Designing a helical minibinder for a minor capsid protein

The starting design was a 73-residue, three-helix minibinder that lay against the minor capsid protein from Eubacteriales, mainly through its first and third helices. All structures and effects on binding described here were predicted by computer, and none was measured in a laboratory.

Target sequence: MKYPKLVPERVCTTPCTVYRTDGLNRDGSKKRTVIFEGKCFHSEKARQKLSAEKQLITLSGEALFCGDIAPDSPIVDGAVEIGGREYKIYGSEKAKNPDGTVNYTRLELI

Starting binder sequence: SKEELLKKMLDYLIFVLKHFEKRFEDDPEKIKKLREKIRKIIEKLRERFESESEDELEQFFNKELEELFAEFL

The two are predicted to dock like this:
Amino acid sequence: MKYPKLVPERVCTTPCTVYRTDGLNRDGSKKRTVIFEGKCFHSEKARQKLSAEKQLITLSGEALFCGDIAPDSPIVDGAVEIGGREYKIYGSEKAKNPDGTVNYTRLELI
Amino acid sequence: SKEELLKKMLDYLIFVLKHFEKRFEDDPEKIKKLREKIRKIIEKLRERFESESEDELEQFFNKELEELFAEFL
């Protein structure tokens, strides 16, 4: 059985670029690599979340992607650019099917 | 077999339920709506099981999951 896509490509209508931080330049600025260029489902519904340090964080929303946009590694430190605005990635999740394949990618945005 | 297909569909619905329960843990009303929707999908699958082919059941299942996701994005 093929598992249904919980984030179908047809709902991913918002153009975006996803960057991953790949260390530092010699001047101390962050090196960035584009890991995805395409479309996502962008939700601007703000949420409050308690961090591991017990601080209250306000997330601006989330970006959902059909499938796995970063099969090589988790997205630990990075940003998403949408409509000329840049959001810092607070957290990432690869939602997996029962067979371990990735159904969708979810990025929490600040 | 059709029985194996139904079992995989039920297993997947449980997996989806657990996934969204974690995602919406701070919204009990949304969890309540999700549980009811999943229950209705299971009920419809069982009602359709005897009369529909594997292909018909898969088409129904995919449509219901797409509608579920659209509601709970």

On binder helix 1, L5, K8, Y12 and V16 lined the target's N-terminal loop, with Y12 hydrogen bonding to the backbone of target P4. Binder F15 rested on target K96 to P98, and H19 hydrogen bonded to target Y104. From helix 3, F61, L65 and F69 covered target P4, L6 and V7. Salt bridges joined binder R23, D26 and E66 to target E62, R47 and R10, respectively. All substitutions below were made in the binder.

1. D26V and F61K together left predicted binding about the same. V26, in a binder loop, gave up the salt bridge to target R47, while K61 exchanged packing on target P4 for a hydrogen bond to the backbone of target K2. Gains and losses may have offset each other. The starting design remained the running best.

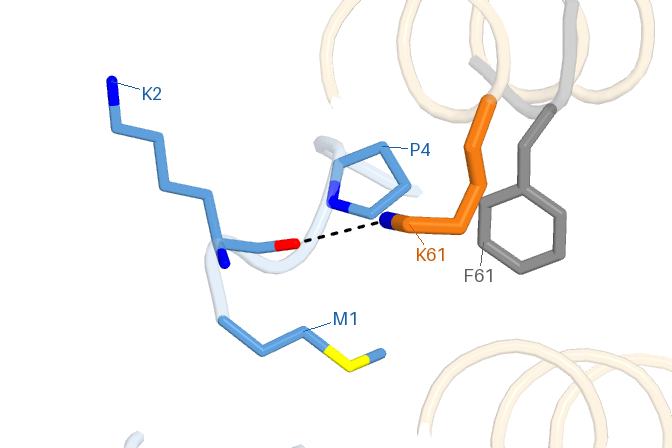
F61K near target M1, K2 and P4, with the old side chain in gray, the new one in orange and target residues in blue. In every panel, a dashed line is a polar contact in that particular model; the discussion ignores those that don't recur across predictions.

2. L65F was predicted to improve binding. From helix 3, leucine had touched target P4, whereas phenylalanine reached both P4 and L6. Binder F69 also gained contact with target V11 and F41. The larger ring probably covered this nonpolar patch more fully, and the design became the running best.

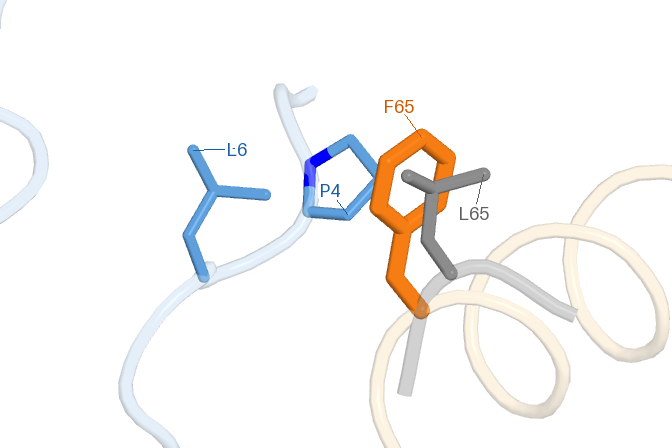
L65F beside target P4 and L6.

3. H19F and N62Q made predicted binding much stronger. Histidine had hydrogen bonded to target Y104, whereas F19 nestled against target L6, V7 and Y104, a surface suited to a nonpolar ring. N62 had only grazed target P4, but the longer glutamine hydrogen bonded to the backbone of target K2. The binder also shifted its seating, and neither substitution can be credited alone. Both were carried forward.

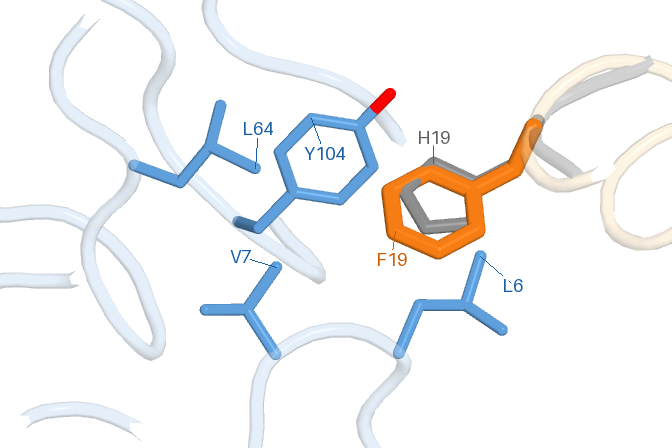
H19F with target L6, V7, L64 and Y104, the old binder overlaid on the new pose.

4. Y12W and R23Q were computed to be highly unfavorable. Tryptophan kept the contacts with target Y3, P4 and P98 and added L6, but lost the hydrogen bond to the P4 backbone. Neutral Q23 hardly reached target E62, with which arginine had formed a salt bridge. Either the bulkier ring or the missing charge could have been responsible, and neither substitution was kept.

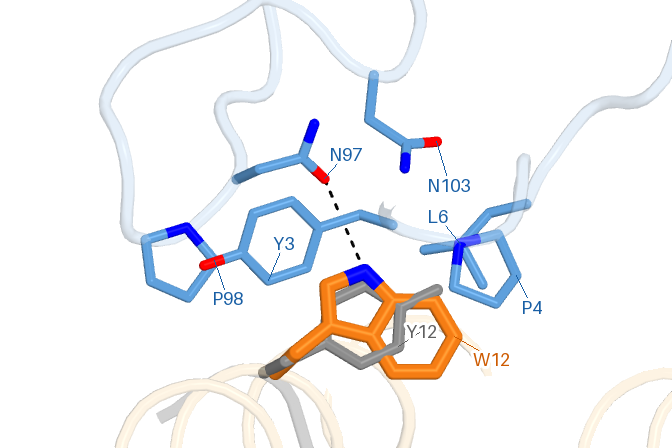
Y12W among target Y3, P4, L6 and P98.

5. F19Y and R23K were predicted to impair binding greatly. Y19 stayed on target L6 and Y104 but lost V7. K23, although still positive, had no lasting contact with target E62, perhaps because lysine lacks the reach and broad charged tip of arginine. The two effects were not separated, and the running best stood.

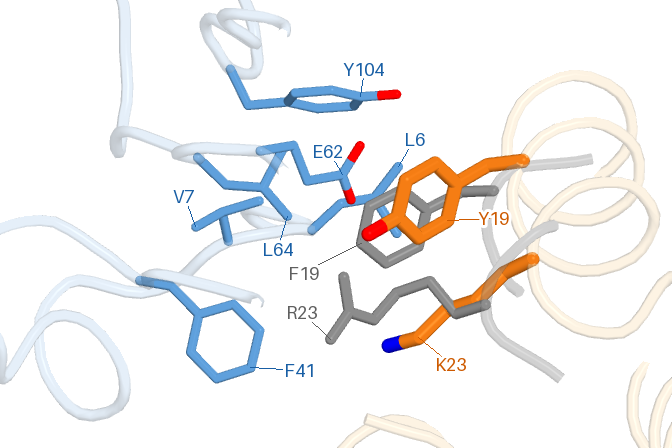
F19Y and R23K with target L6, V7, E62 and Y104.

6. For F15Y and E25L, the predicted effect was strongly negative. F15 had fitted among target L6, A95, K96, N103 and Y104, whereas tyrosine engaged only K96, by packing and a backbone hydrogen bond. In the binder loop, L25 lost the glutamate's salt bridges to target K45 and R47. One new hydrogen bond apparently could not repay these losses, and the pair was dropped.

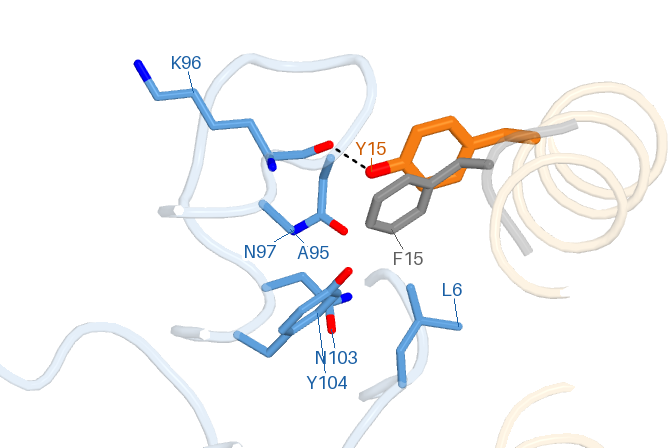
F15Y among target L6, A95, K96, N103 and Y104.

7. D26Q and E58F gave much weaker predicted binding. Q26 lost the salt bridge that aspartate made to target K45 in the running best, and binder E25 lost its own bridge to that lysine. On helix 3, F58 still touched target M1 but no longer hydrogen bonded to the K2 backbone, nor did binder Q62. Polar contacts thus disappeared at two separate sites, and the design was set aside.

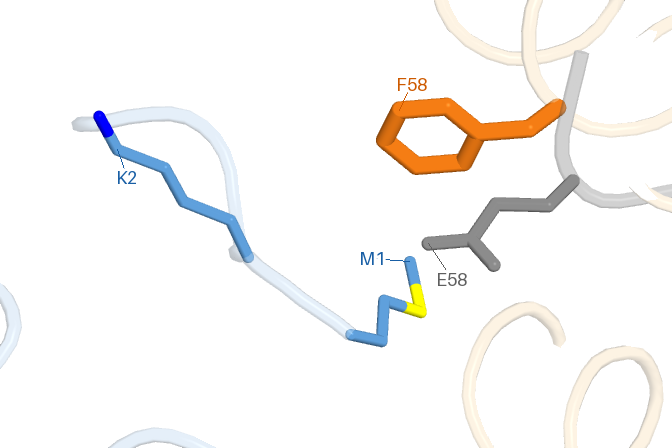
E58F beside target M1 and K2.

8. E58Q alone was predicted to be harmful. Glutamate had rested on target M1 and hydrogen bonded to the backbone of K2, while glutamine only brushed M1. Since the side chains are similar in size, the charged carboxylate was probably the better partner for the target's N-terminus. E58 was retained.

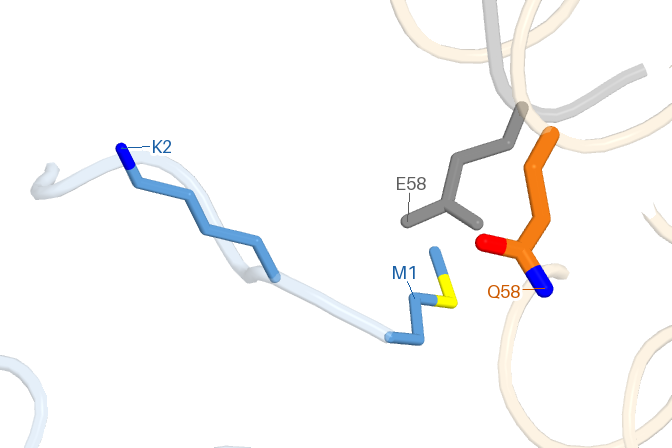
E58Q with target M1 and K2.

9. Y12L and R23Y were computed to be very unfavorable. Y12 had contacted target Y3, P4 and P98, and R23 had paired with target E62. The altered binder could not be placed on the target reliably, so no new contacts were available to explain the result. The running best was unchanged.

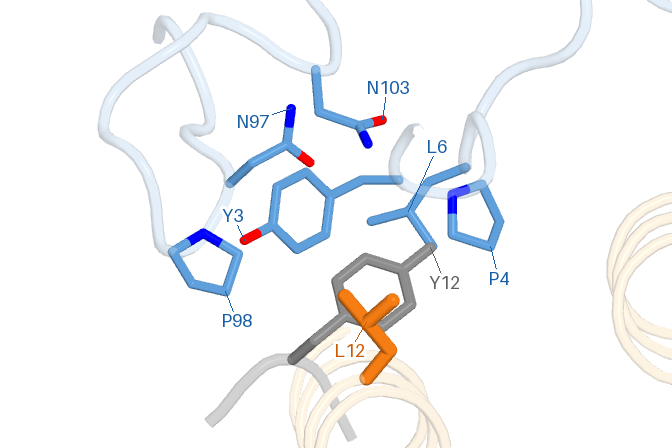
Y12L with target Y3, P4, L6 and P98.

10. D26L alone had a large negative predicted effect. Leucine found no stable partner in place of the salt bridge to target K45, and binder E25 also let go of K45. Farther away, binder F15 lost target Y104 and F19 lost target V7. The aspartate, which was kept, may have helped seat the whole binder. Its removal had been tolerated in design 1, but alongside another substitution and before the pose shifted.

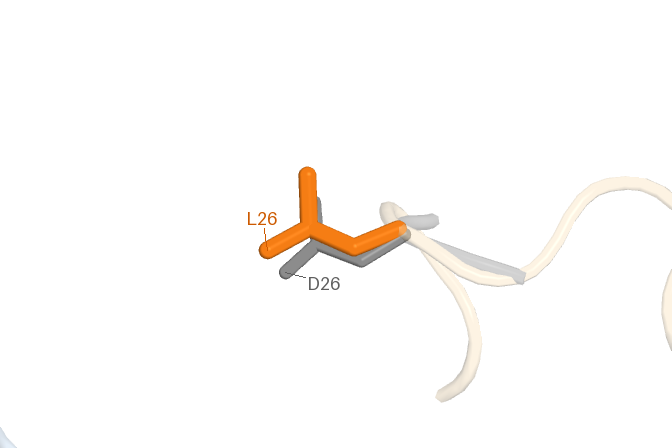
D26L with the old binder overlaid on the new pose and no target residue near enough to draw.

11. E58Q and L73P were predicted to impair binding. Q58 again made only glancing contact with target M1, and proline at the binder's C-terminus gave up the leucine's packing on target P8 and V11. Because E58Q alone had a similar outcome, any added cost of the proline was unclear. Neither was carried forward.

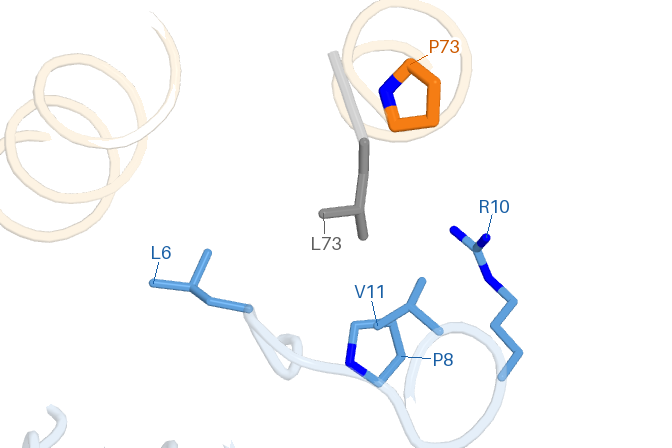
L73P near target L6, P8, R10 and V11.

12. With R23H and F61Y, predicted binding was far weaker. The shorter, largely neutral histidine lost the salt bridge to target E62. Y61 lay against target M1 as phenylalanine had, although binder E58 lost its hydrogen bond to target K2. The broken bridge echoed designs 4 and 5, making position 23 a plausible but unproven cause. The design was discarded.

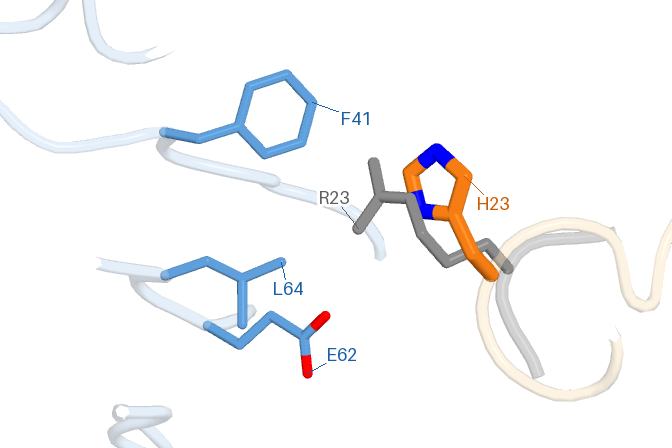
R23H near target F41, E62 and L64.

13. R23Y and D26Q were computed to be unfavorable. Y23 replaced the salt bridge to target E62 with a hydrogen bond and leaned on target L64, while Q26 scarcely reached target K45. Binder K22 picked up a salt bridge to E62, which may have partly made up for the two lost ion pairs. The running best stayed in place.

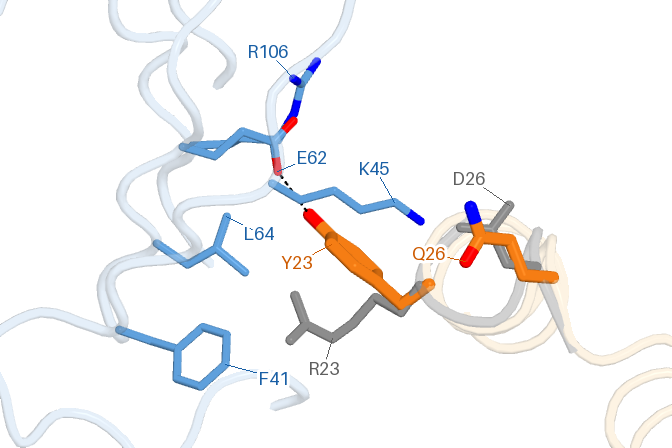
R23Y and D26Q with target K45, E62 and L64.

14. K22R and E66Y were predicted to be helpful. On helix 1, K22 had merely sat near the like charge of target R106. R22 formed a salt bridge with target E62, packed against target R47 and R106, and hydrogen bonded through its backbone to R47, despite the nearby positive charges. On helix 3, E66 no longer had a regular partner, whereas Y66 lay on target P4; binder F69 meanwhile lost P4 and L6. Either substitution may have supplied the gain, and both entered the running best.

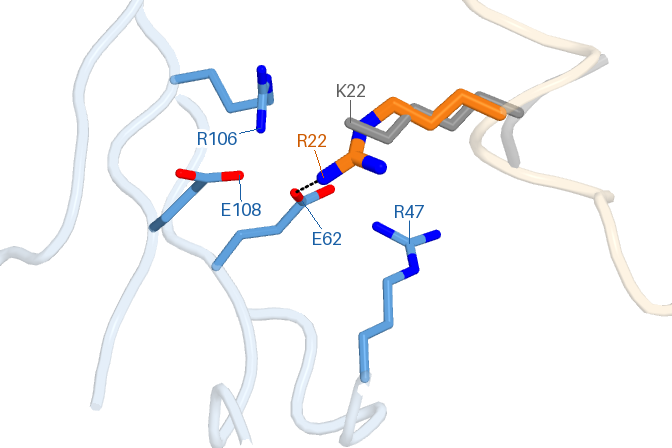
K22R among target R47, E62, R106 and E108.

15. R22D and E58K were predicted to be very harmful. D22 formed a salt bridge with target R47, but lost the arginine's packing and placed a negative charge beside target E62. K58 lost contact with target M1, and binder Q62 lost its hydrogen bond to target K2. Both charge reversals may have contributed, and neither was kept.

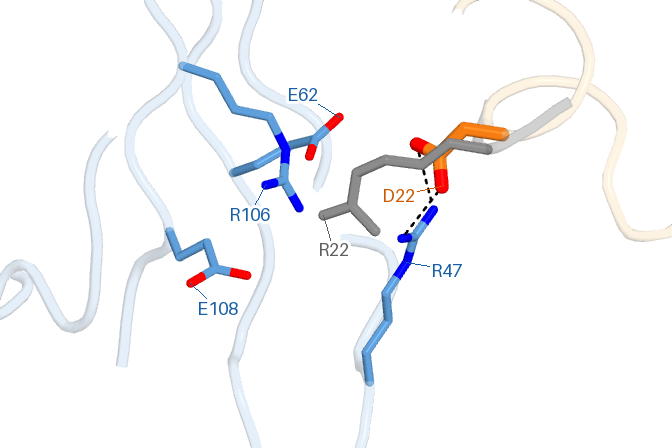
R22D among target R47, E62, R106 and E108.

16. Y12F and F19Y were predicted to be harmless, with no clear gain. F12 kept the packing on target Y3, P4 and P98 without the backbone hydrogen bond. Y19 held target L6 and Y104 but lost V7 and L64. New contacts from binder F20 to target L6, and from F61 and Q62 to target P4, may have compensated. This tolerance suggested that R23K mattered more than F19Y in design 5. The running best was retained.

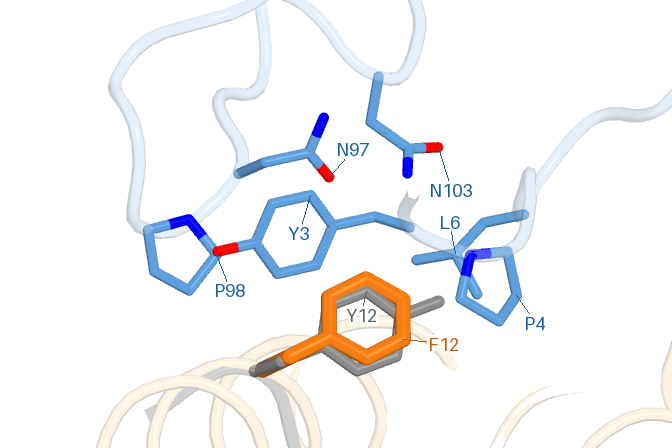
Y12F among target Y3, P4, L6 and P98.

The best design overall was design 14, which carried H19F, K22R, N62Q, L65F and E66Y. Its predicted binding was much stronger than that of the start, and its interface was modelled with confidence.

Final binder sequence: SKEELLKKMLDYLIFVLKFFERRFEDDPEKIKKLREKIRKIIEKLRERFESESEDELEQFFQKEFYELFAEFL

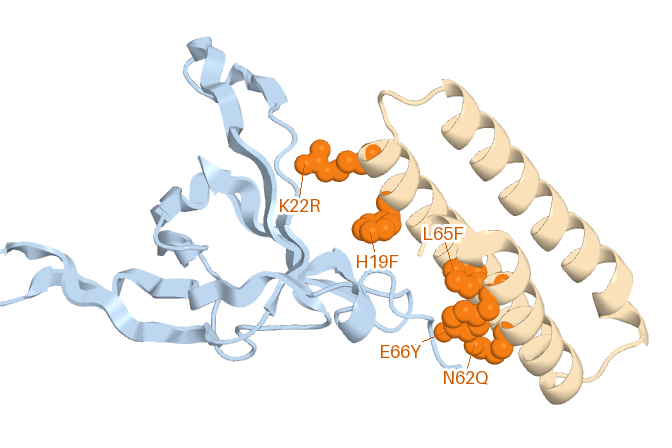
The whole final complex, with the target in pale blue, the binder in pale orange and side chains that differ from the start as orange spheres.

For this target, the predictions favor aromatic side chains over the N-terminal loop and the neighboring surface around P98 and Y104. Binder Y12, F15, F19 and F65 carried this packing, joined by Y66, although only L65F showed its benefit in isolation. A six-membered ring at position 12 seemed to matter more than its hydroxyl, and tyrosine at 19 was tolerated alongside F12. At target M1 and K2, the predictions favor glutamate at binder position 58 and a glutamine at 62 that can reach the backbone.

At the charged end of the interface, they favor arginines at binder positions 22 and 23, near target E62 and F41, and acidic residues at 25 and 26, facing target K45 and R47. They argue most directly against leucine at 26 and glutamine at 58. On the less certain evidence of paired substitutions, they also disfavor replacing R23 or E25, reversing the charge at 22 or 58, adding a hydroxyl to F15, and placing tryptophan or leucine at 12.